The starting design was a 69-residue helical minibinder modelled against RsfS, a bacterial ribosomal silencing factor.

Target sequence: MAGRIASIASDRKAIDLVVVDLRGMVGYTDFFVVCSGNTERQTKAIHDAVYRELKDGAALLPRRSEGLGEARWILLDYLDVVLHVFTPDAREFYRLENLWGDAPKRVVE

Starting design: QELSERDFSSPNAGQAIAVLRLFLRISEDFEEEEAERKARQIVERLAEQNPELRDAAEEALRFFRELRQ

Predicted complex (target, then binder):
């Protein structure tokens, strides 16, 4: 599922898209998918594409969605995979992907 | 998110907020006692792998506990 989410985000022009493998590290999720949209509008567009395509194509809804108001950091929680969509300045401020610096990461083109 | 970056004293406030959001996610999945145990495990794992983040992780845990009281 992480690959599917990454593919949808990439098709919607997500920037600096990375899949972080957290299996065996934290015990509450298996993967983060982390990416950027250059503007709050673009982060919302990425969110909407992932939400709609998983809902319509796989009948999957996130357990929770956060951050749509300001759209500087949007989170979609699909239990085993969590999508994070940042503006570039928010990504640098929070540095979420650096929390687990030794976790395997895959850059998605 | 109920707290702002100015409420955190750690020099790594952004990462403390990120850790706090993870703890809040855990509280959705688990009962209070188990959520507390998992949050402690995460703090120890983060500090082990990134000792410079211990203060930020501990600050996030303190806010997590306060929000539940």
């Amino acid at each position: 599922m992480a690959g599917r989410i990454a593919s949808i985000a990439s098709d919607r022009k997500a920037i600096d898209l990375v899949v972080v493998d957290l299996r065996g590290m934290v015990g509450y999720t298996d993967f983060f998918v982390v990416c950027s949209g250059n503007t709050e509008r673009q982060t919302k567009a990425i969110h909407d594409a992932v939400y709609r395509e998983l809902k319509d194509g796989a009948a999957l809804l996130p357990r929770r969605s956060e951050g749509l108001g300001e759209a500087r950091w949007i989170l979609l929680d699909y239990l085993d995979v969590v999508l994070h969509v940042f503006t570039p300045d928010a990504r640098e401020f929070y540095r979420l992907e650096n929390l687990w610096g030794d976790a395997p990461k895959r850059v998605v083109e | 998110q109920e707290l702002s970056e100015r409420d955190f004293s750690s020099p790594n406030a952004g990462q403390a907020i990120a850790v706090l959001r993870l703890f809040l996610r855990i509280s959705e999945d688990f009962e209070e006692e188990e959520a507390e145990r998992k949050a402690r495990q995460i703090v120890e794992r983060l500090a082990e792998q990134n000792p410079e983040l211990r203060d930020a992780a501990e600050e996030a845990l303190r806010f997590f506990r306060e929000l539940r009281q």

All structures and outcomes here came from computational prediction, and none from an experiment.

The binder's first helix made most of the contacts. Its Gln15 hydrogen-bonded to target Arg95, while Ala18, Val19 and Leu22 lay against a hydrophobic surface that included target Trp73, Leu99 and Trp100. Further along, binder Arg21, Arg25, Glu28 and Asp29 faced a charged patch formed by target Arg63, Arg64, Glu66 and Asp77. The second helix and the loop after it reached target Met25, Tyr28 and the stretch from Leu99 to Asp102.

## Trial 1: E28A

With E28A, predicted binding was far weaker than for the starting design. Binder Glu28, in the first helix, had rested against target Arg64, and the alanine variant could not be placed on the target with confidence. A long acidic side chain probably suited this arginine-rich spot. The starting design remained the running best.

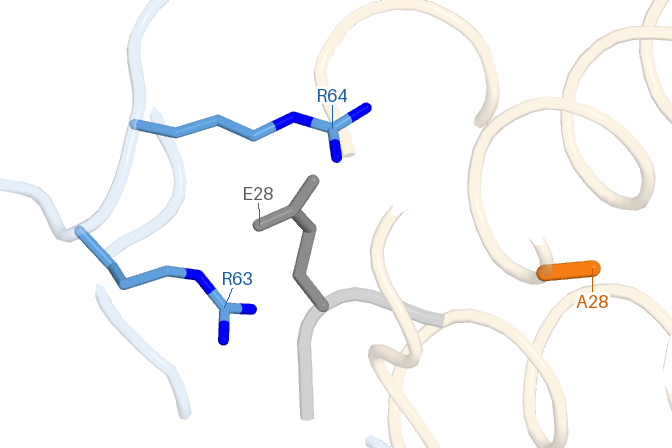
E28A is overlaid on the earlier design's pose near target Arg63 and Arg64, with the old side chain gray, the new one orange and target residues blue. These views use one predicted model apiece and draw its polar contacts as dashes; only those that persist from model to model count as bonds in the text.

## Trial 2: V19L

V19L was expected to enhance affinity and became the running best. Both valine and leucine at this first-helix position touched target Leu99, but the longer leucine may have filled the space better. Elsewhere, binder Ile17 reached target Phe93 and binder Arg45 formed a salt bridge with target Asp102, while binder Asn50 lost its hydrogen bond to the backbone of target Leu99.

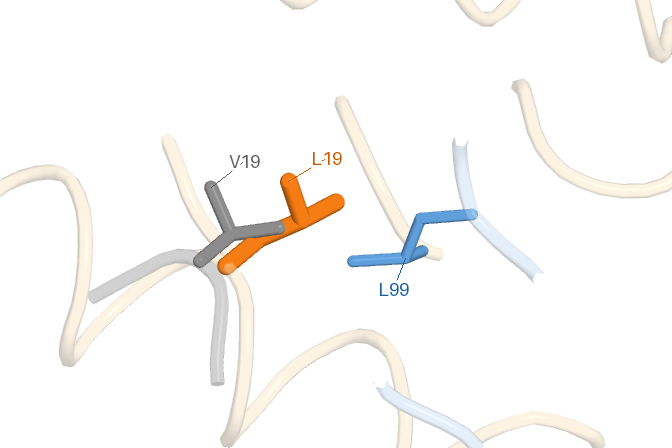
V19L is shown beside target Leu99.

## Trial 3: N50Q

N50Q raised predicted affinity and was carried forward. Binder Asn50, in the loop after the second helix, no longer had a stable partner, whereas glutamine hydrogen-bonded to the backbone of target Asn98 and Leu99. Its extra methylene probably brought the amide within reach. The gain came even though binder Leu46 lost touch with target Trp100, and binder Leu53 with target Leu99.

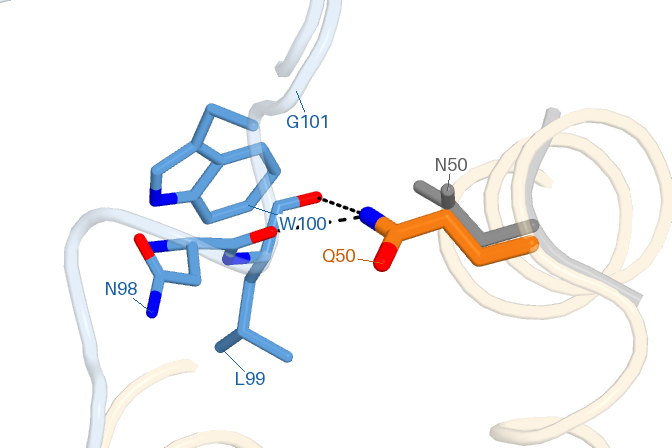
N50Q is shown with target Asn98, Leu99, Trp100 and Gly101.

## Trial 4: L46I

Predicted binding was stronger with L46I, which joined the running best. Leucine at this second-helix position had lain against target Leu99, while isoleucine only grazed Leu99 and Trp100. These contacts did not explain the gain.

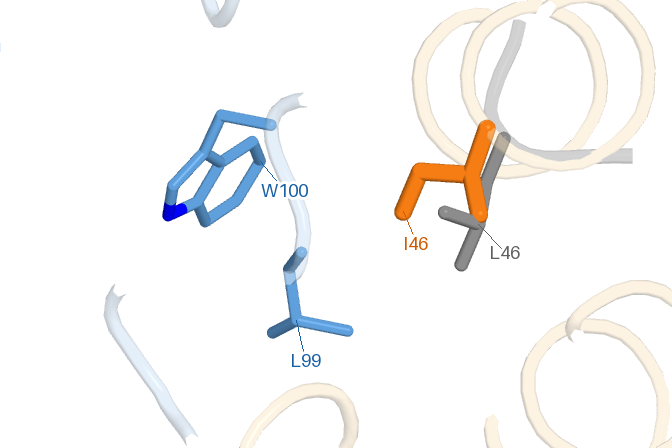
L46I is shown next to target Leu99 and Trp100.

## Trial 5: Q49K

Q49K left predicted affinity about the same and was not kept. Binder Gln49, in the second helix, had hydrogen-bonded to target Asp102, and lysine simply leaned against that residue. The favorable charge may have offset the lost bond.

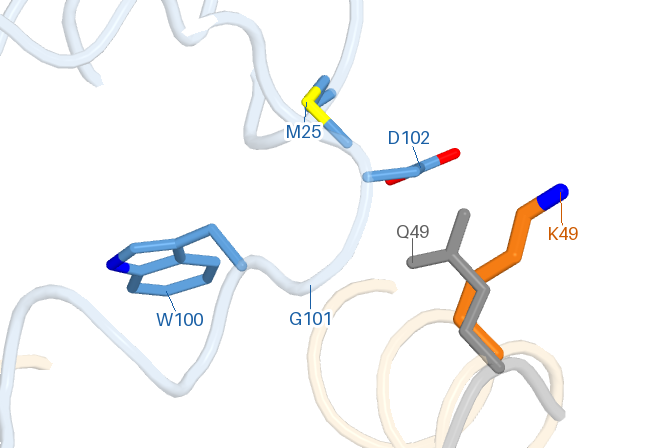
Q49K is shown with target Met25, Trp100, Gly101 and Asp102.

## Trial 6: R6E

R6E made no appreciable difference to predicted binding, so the running best stood. Neither arginine nor glutamate in the binder's N-terminal loop held a lasting contact with the target, which probably explains why reversing the charge mattered so little.

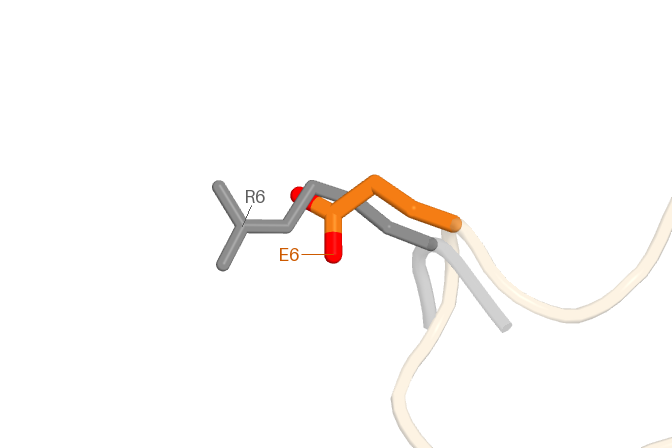
R6E is shown with no target residue close enough to draw.

## Trial 7: A57V

Predicted affinity held steady with A57V, which was set aside. This position in the binder's third helix made no consistent target contact as alanine or as the bulkier valine.

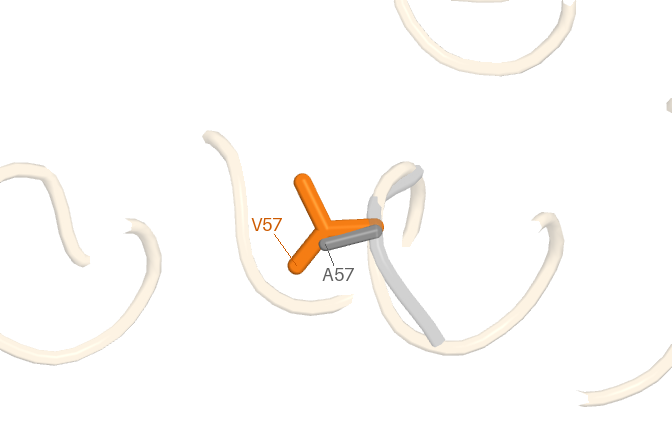
A57V is shown without target residues, as none lay near enough.

## Trial 8: E2R, E5A and I17Q

Together, E2R, E5A and I17Q were expected to enhance affinity, and all three entered the running best. Binder position 2 stayed clear of the target, and shortening Glu5 removed the N-terminal loop's contact with target Phe93. In the first helix, Gln17 lay against target Phe93 and Tyr94, as isoleucine had.

Nearby, binder Arg21 gained a hydrogen bond to the backbone of target Trp73, and binder Leu22 exchanged target Tyr28 for Phe32 and Leu96. The helix may have seated better, and removing two acids may have suited nearby target carboxylates, but no single substitution could be credited.

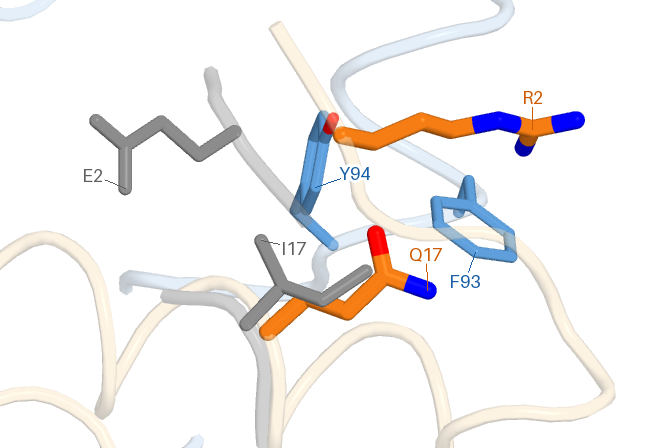
I17Q and E2R are shown, with target Phe93 and Tyr94.

## Trial 9: Q49K

On the updated running best, Q49K left predicted binding essentially unchanged and was dropped. Lysine again replaced the hydrogen bond to target Asp102 with a simple contact. Binder Arg45 traded its bond to the backbone of target Gly24 for a salt bridge with Asp102, and binder Gln50 lost contact with target Gly101. Gains and losses apparently balanced.

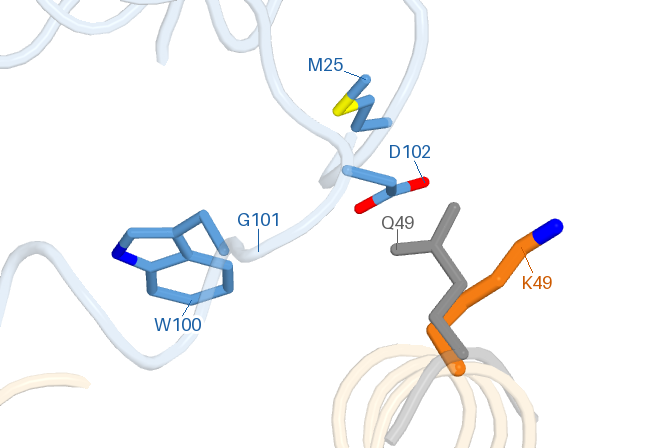
Q49K is shown among target Met25, Trp100, Gly101 and Asp102.

## Trial 10: Q15Y

Q15Y was expected to reduce affinity sharply and was discarded. Binder Gln15, in the first helix, had hydrogen-bonded to the backbone of target Arg95 while fitting against Arg95 and Leu99. With tyrosine, no reliable binding arrangement emerged. The rigid ring probably could neither fit that space nor reproduce the amide's bond.

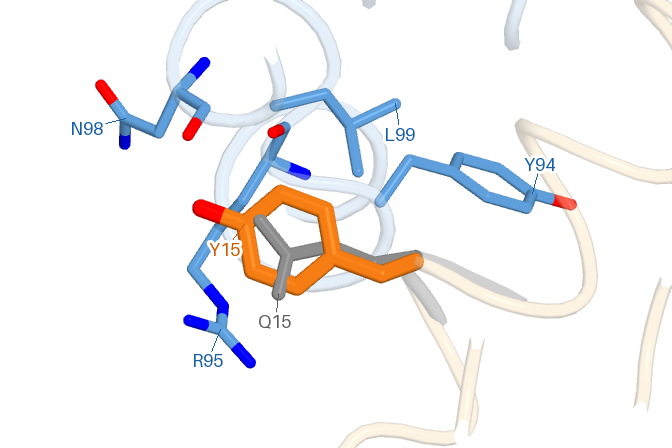
Q15Y is overlaid on the earlier design's pose, with target Tyr94, Arg95, Asn98 and Leu99.

## Trial 11: S4R

S4R had little effect on predicted affinity and was not retained. Neither side chain at this N-terminal loop position engaged the target consistently. Binder Arg45 lost its hydrogen bond to the backbone of target Gly24, at no evident cost.

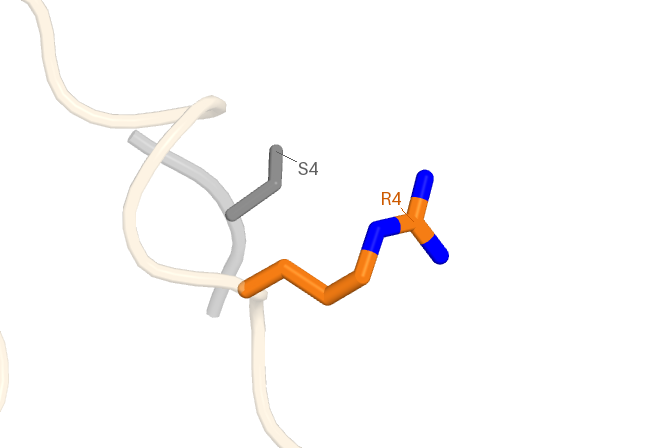
S4R is shown with no target residue in drawing range.

## Trial 12: R45N, Q49K and E66L

Combining R45N, Q49K and E66L gave about the same predicted binding, and the running best stayed. In the second helix, binder Arg45 had bonded to the backbone of target Gly24 and rested on Met25, which the shorter asparagine only brushed. Binder Lys49 now formed a salt bridge with target Asp102, while binder position 66, in the third helix, remained off the interface. That bridge, with new contacts from binder Ala5 to target Phe93 and binder Lys38 to target Gly27, may have compensated for the missing arginine.

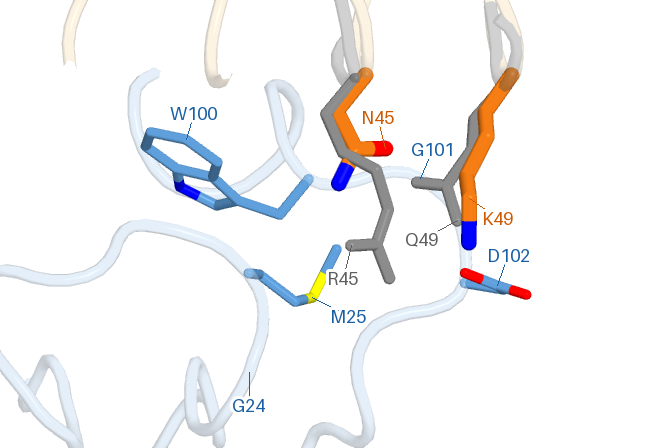
Q49K and R45N are shown with target Gly24, Met25, Trp100, Gly101 and Asp102.

## Trial 13: I46L

Predicted affinity was lower with the reversion I46L, so isoleucine stayed. Both side chains contacted target Leu99 here, but the binder's neighboring residues shifted. Arg45 swapped its bond to target Gly24 for a salt bridge with Asp102, Gln49 lost its bond to target Asp102, and Gln50 left target Gly101. The result agreed with trial 4 and suggested that isoleucine's branching helped position this end of the second helix.

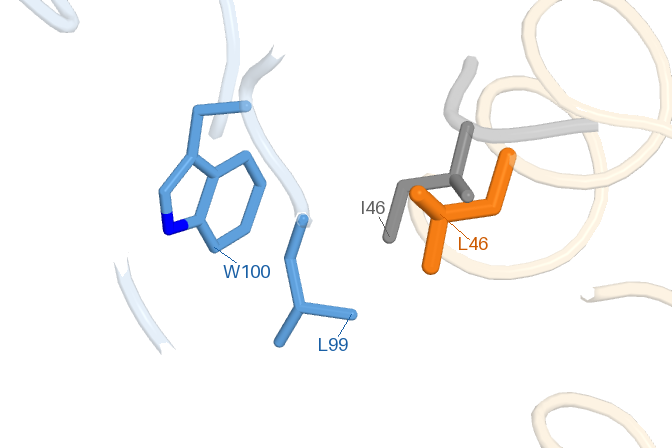
I46L is shown beside target Leu99 and Trp100.

## Trial 14: I26F

I26F neither strengthened nor weakened predicted binding appreciably and was not adopted. Binder Ile26, in the first helix, had touched target Tyr28, and phenylalanine also reached target Val82. Binder Lys38 gained contact with target Tyr28 but lost its hydrogen bond to the backbone of Gly27. The site seemed to accept a larger hydrophobic group without rewarding it.

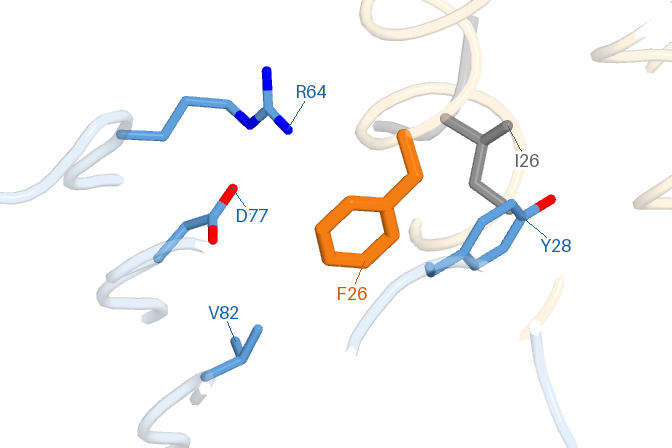
I26F is shown with target Tyr28, Arg64, Asp77 and Val82.

## Trial 15: A16G

With A16G, predicted affinity was much as before, and the running best was unchanged. Neither residue made a sustained target contact. Glycine generally destabilizes helices, but no penalty showed at this first-helix position.

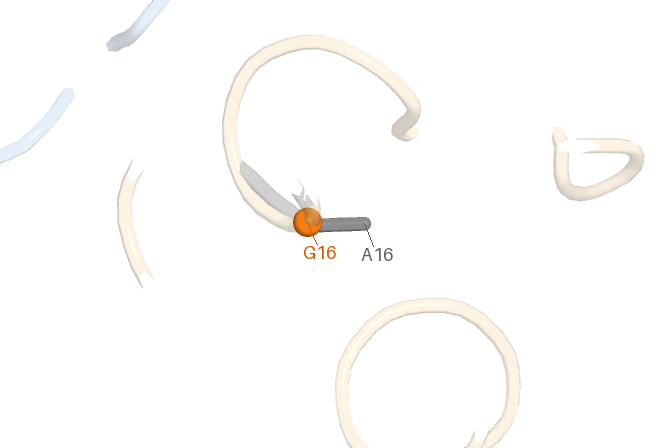
A16G is shown with no target residue near enough to include.

## Trial 16: R25M, K38E and Q49N

Predicted binding was far weaker with R25M, K38E and Q49N together, and none was kept. Binder Arg25 had formed a salt bridge with target Glu66, despite lying near the like-charged Arg64. Uncharged Met25 lost that bridge, though it lay against target Arg64, Glu66 and Leu75 and made a backbone hydrogen bond to Arg64. In the second helix, Glu38 lost lysine's bond to the backbone of target Gly27, and Asn49 no longer reached target Asp102.

The binder shifted on the target, and its Arg21 also lost a salt bridge to target Glu66. New contacts from binder Phe8 and Phe23 evidently did not compensate. The lost polar interactions probably drove the decline, but the three substitutions could not be separated.

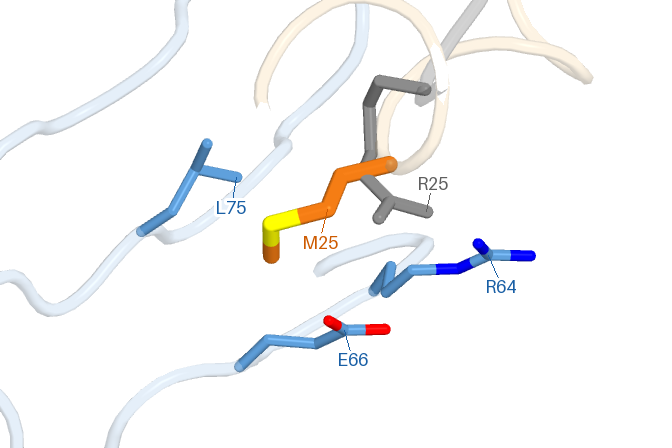
R25M is shown with target Arg64, Glu66 and Leu75.

## The final design

The overall best came from trial 8 and carried E2R, E5A, I17Q, V19L, L46I and N50Q. Its predicted binding was far stronger than the starting design's, and its interface was modelled with confidence.

Final design: QRLSARDFSSPNAGQAQALLRLFLRISEDFEEEEAERKARQIVERIAEQQPELRDAAEEALRFFRELRQ

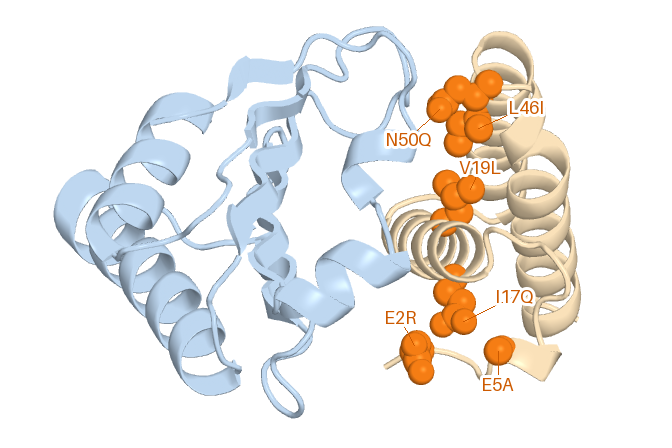
The whole final complex is shown with the target pale blue, the binder pale orange and side chains that differ from the start as orange spheres.

## What this target wants from a binder

The predictions favored a hydrophobic center with polar edges. Around target Leu99, they preferred leucine to valine at binder position 19 and isoleucine to leucine at 46. Binder Ala18, Leu22 and Ile42, never varied, covered the neighboring aromatic surface, and position 26 accepted isoleucine or phenylalanine against target Tyr28.

At the edges, the models favored glutamines at binder positions 15 and 50, whose amides reached the backbone of target Arg95 and Leu99. Glutamine or lysine served equally at 49, opposite target Asp102. The charged patch was met by binder Arg21 and Arg25 facing target Glu66, and by binder Glu28 and Asp29 facing the target's arginines.

The predictions argued against alanine at binder position 28, tyrosine at 15, and removing the polar contacts of 25, 38 and 49 together. Single substitutions at positions 4, 6, 16 and 57, which lacked lasting target contacts, offered no predicted gain.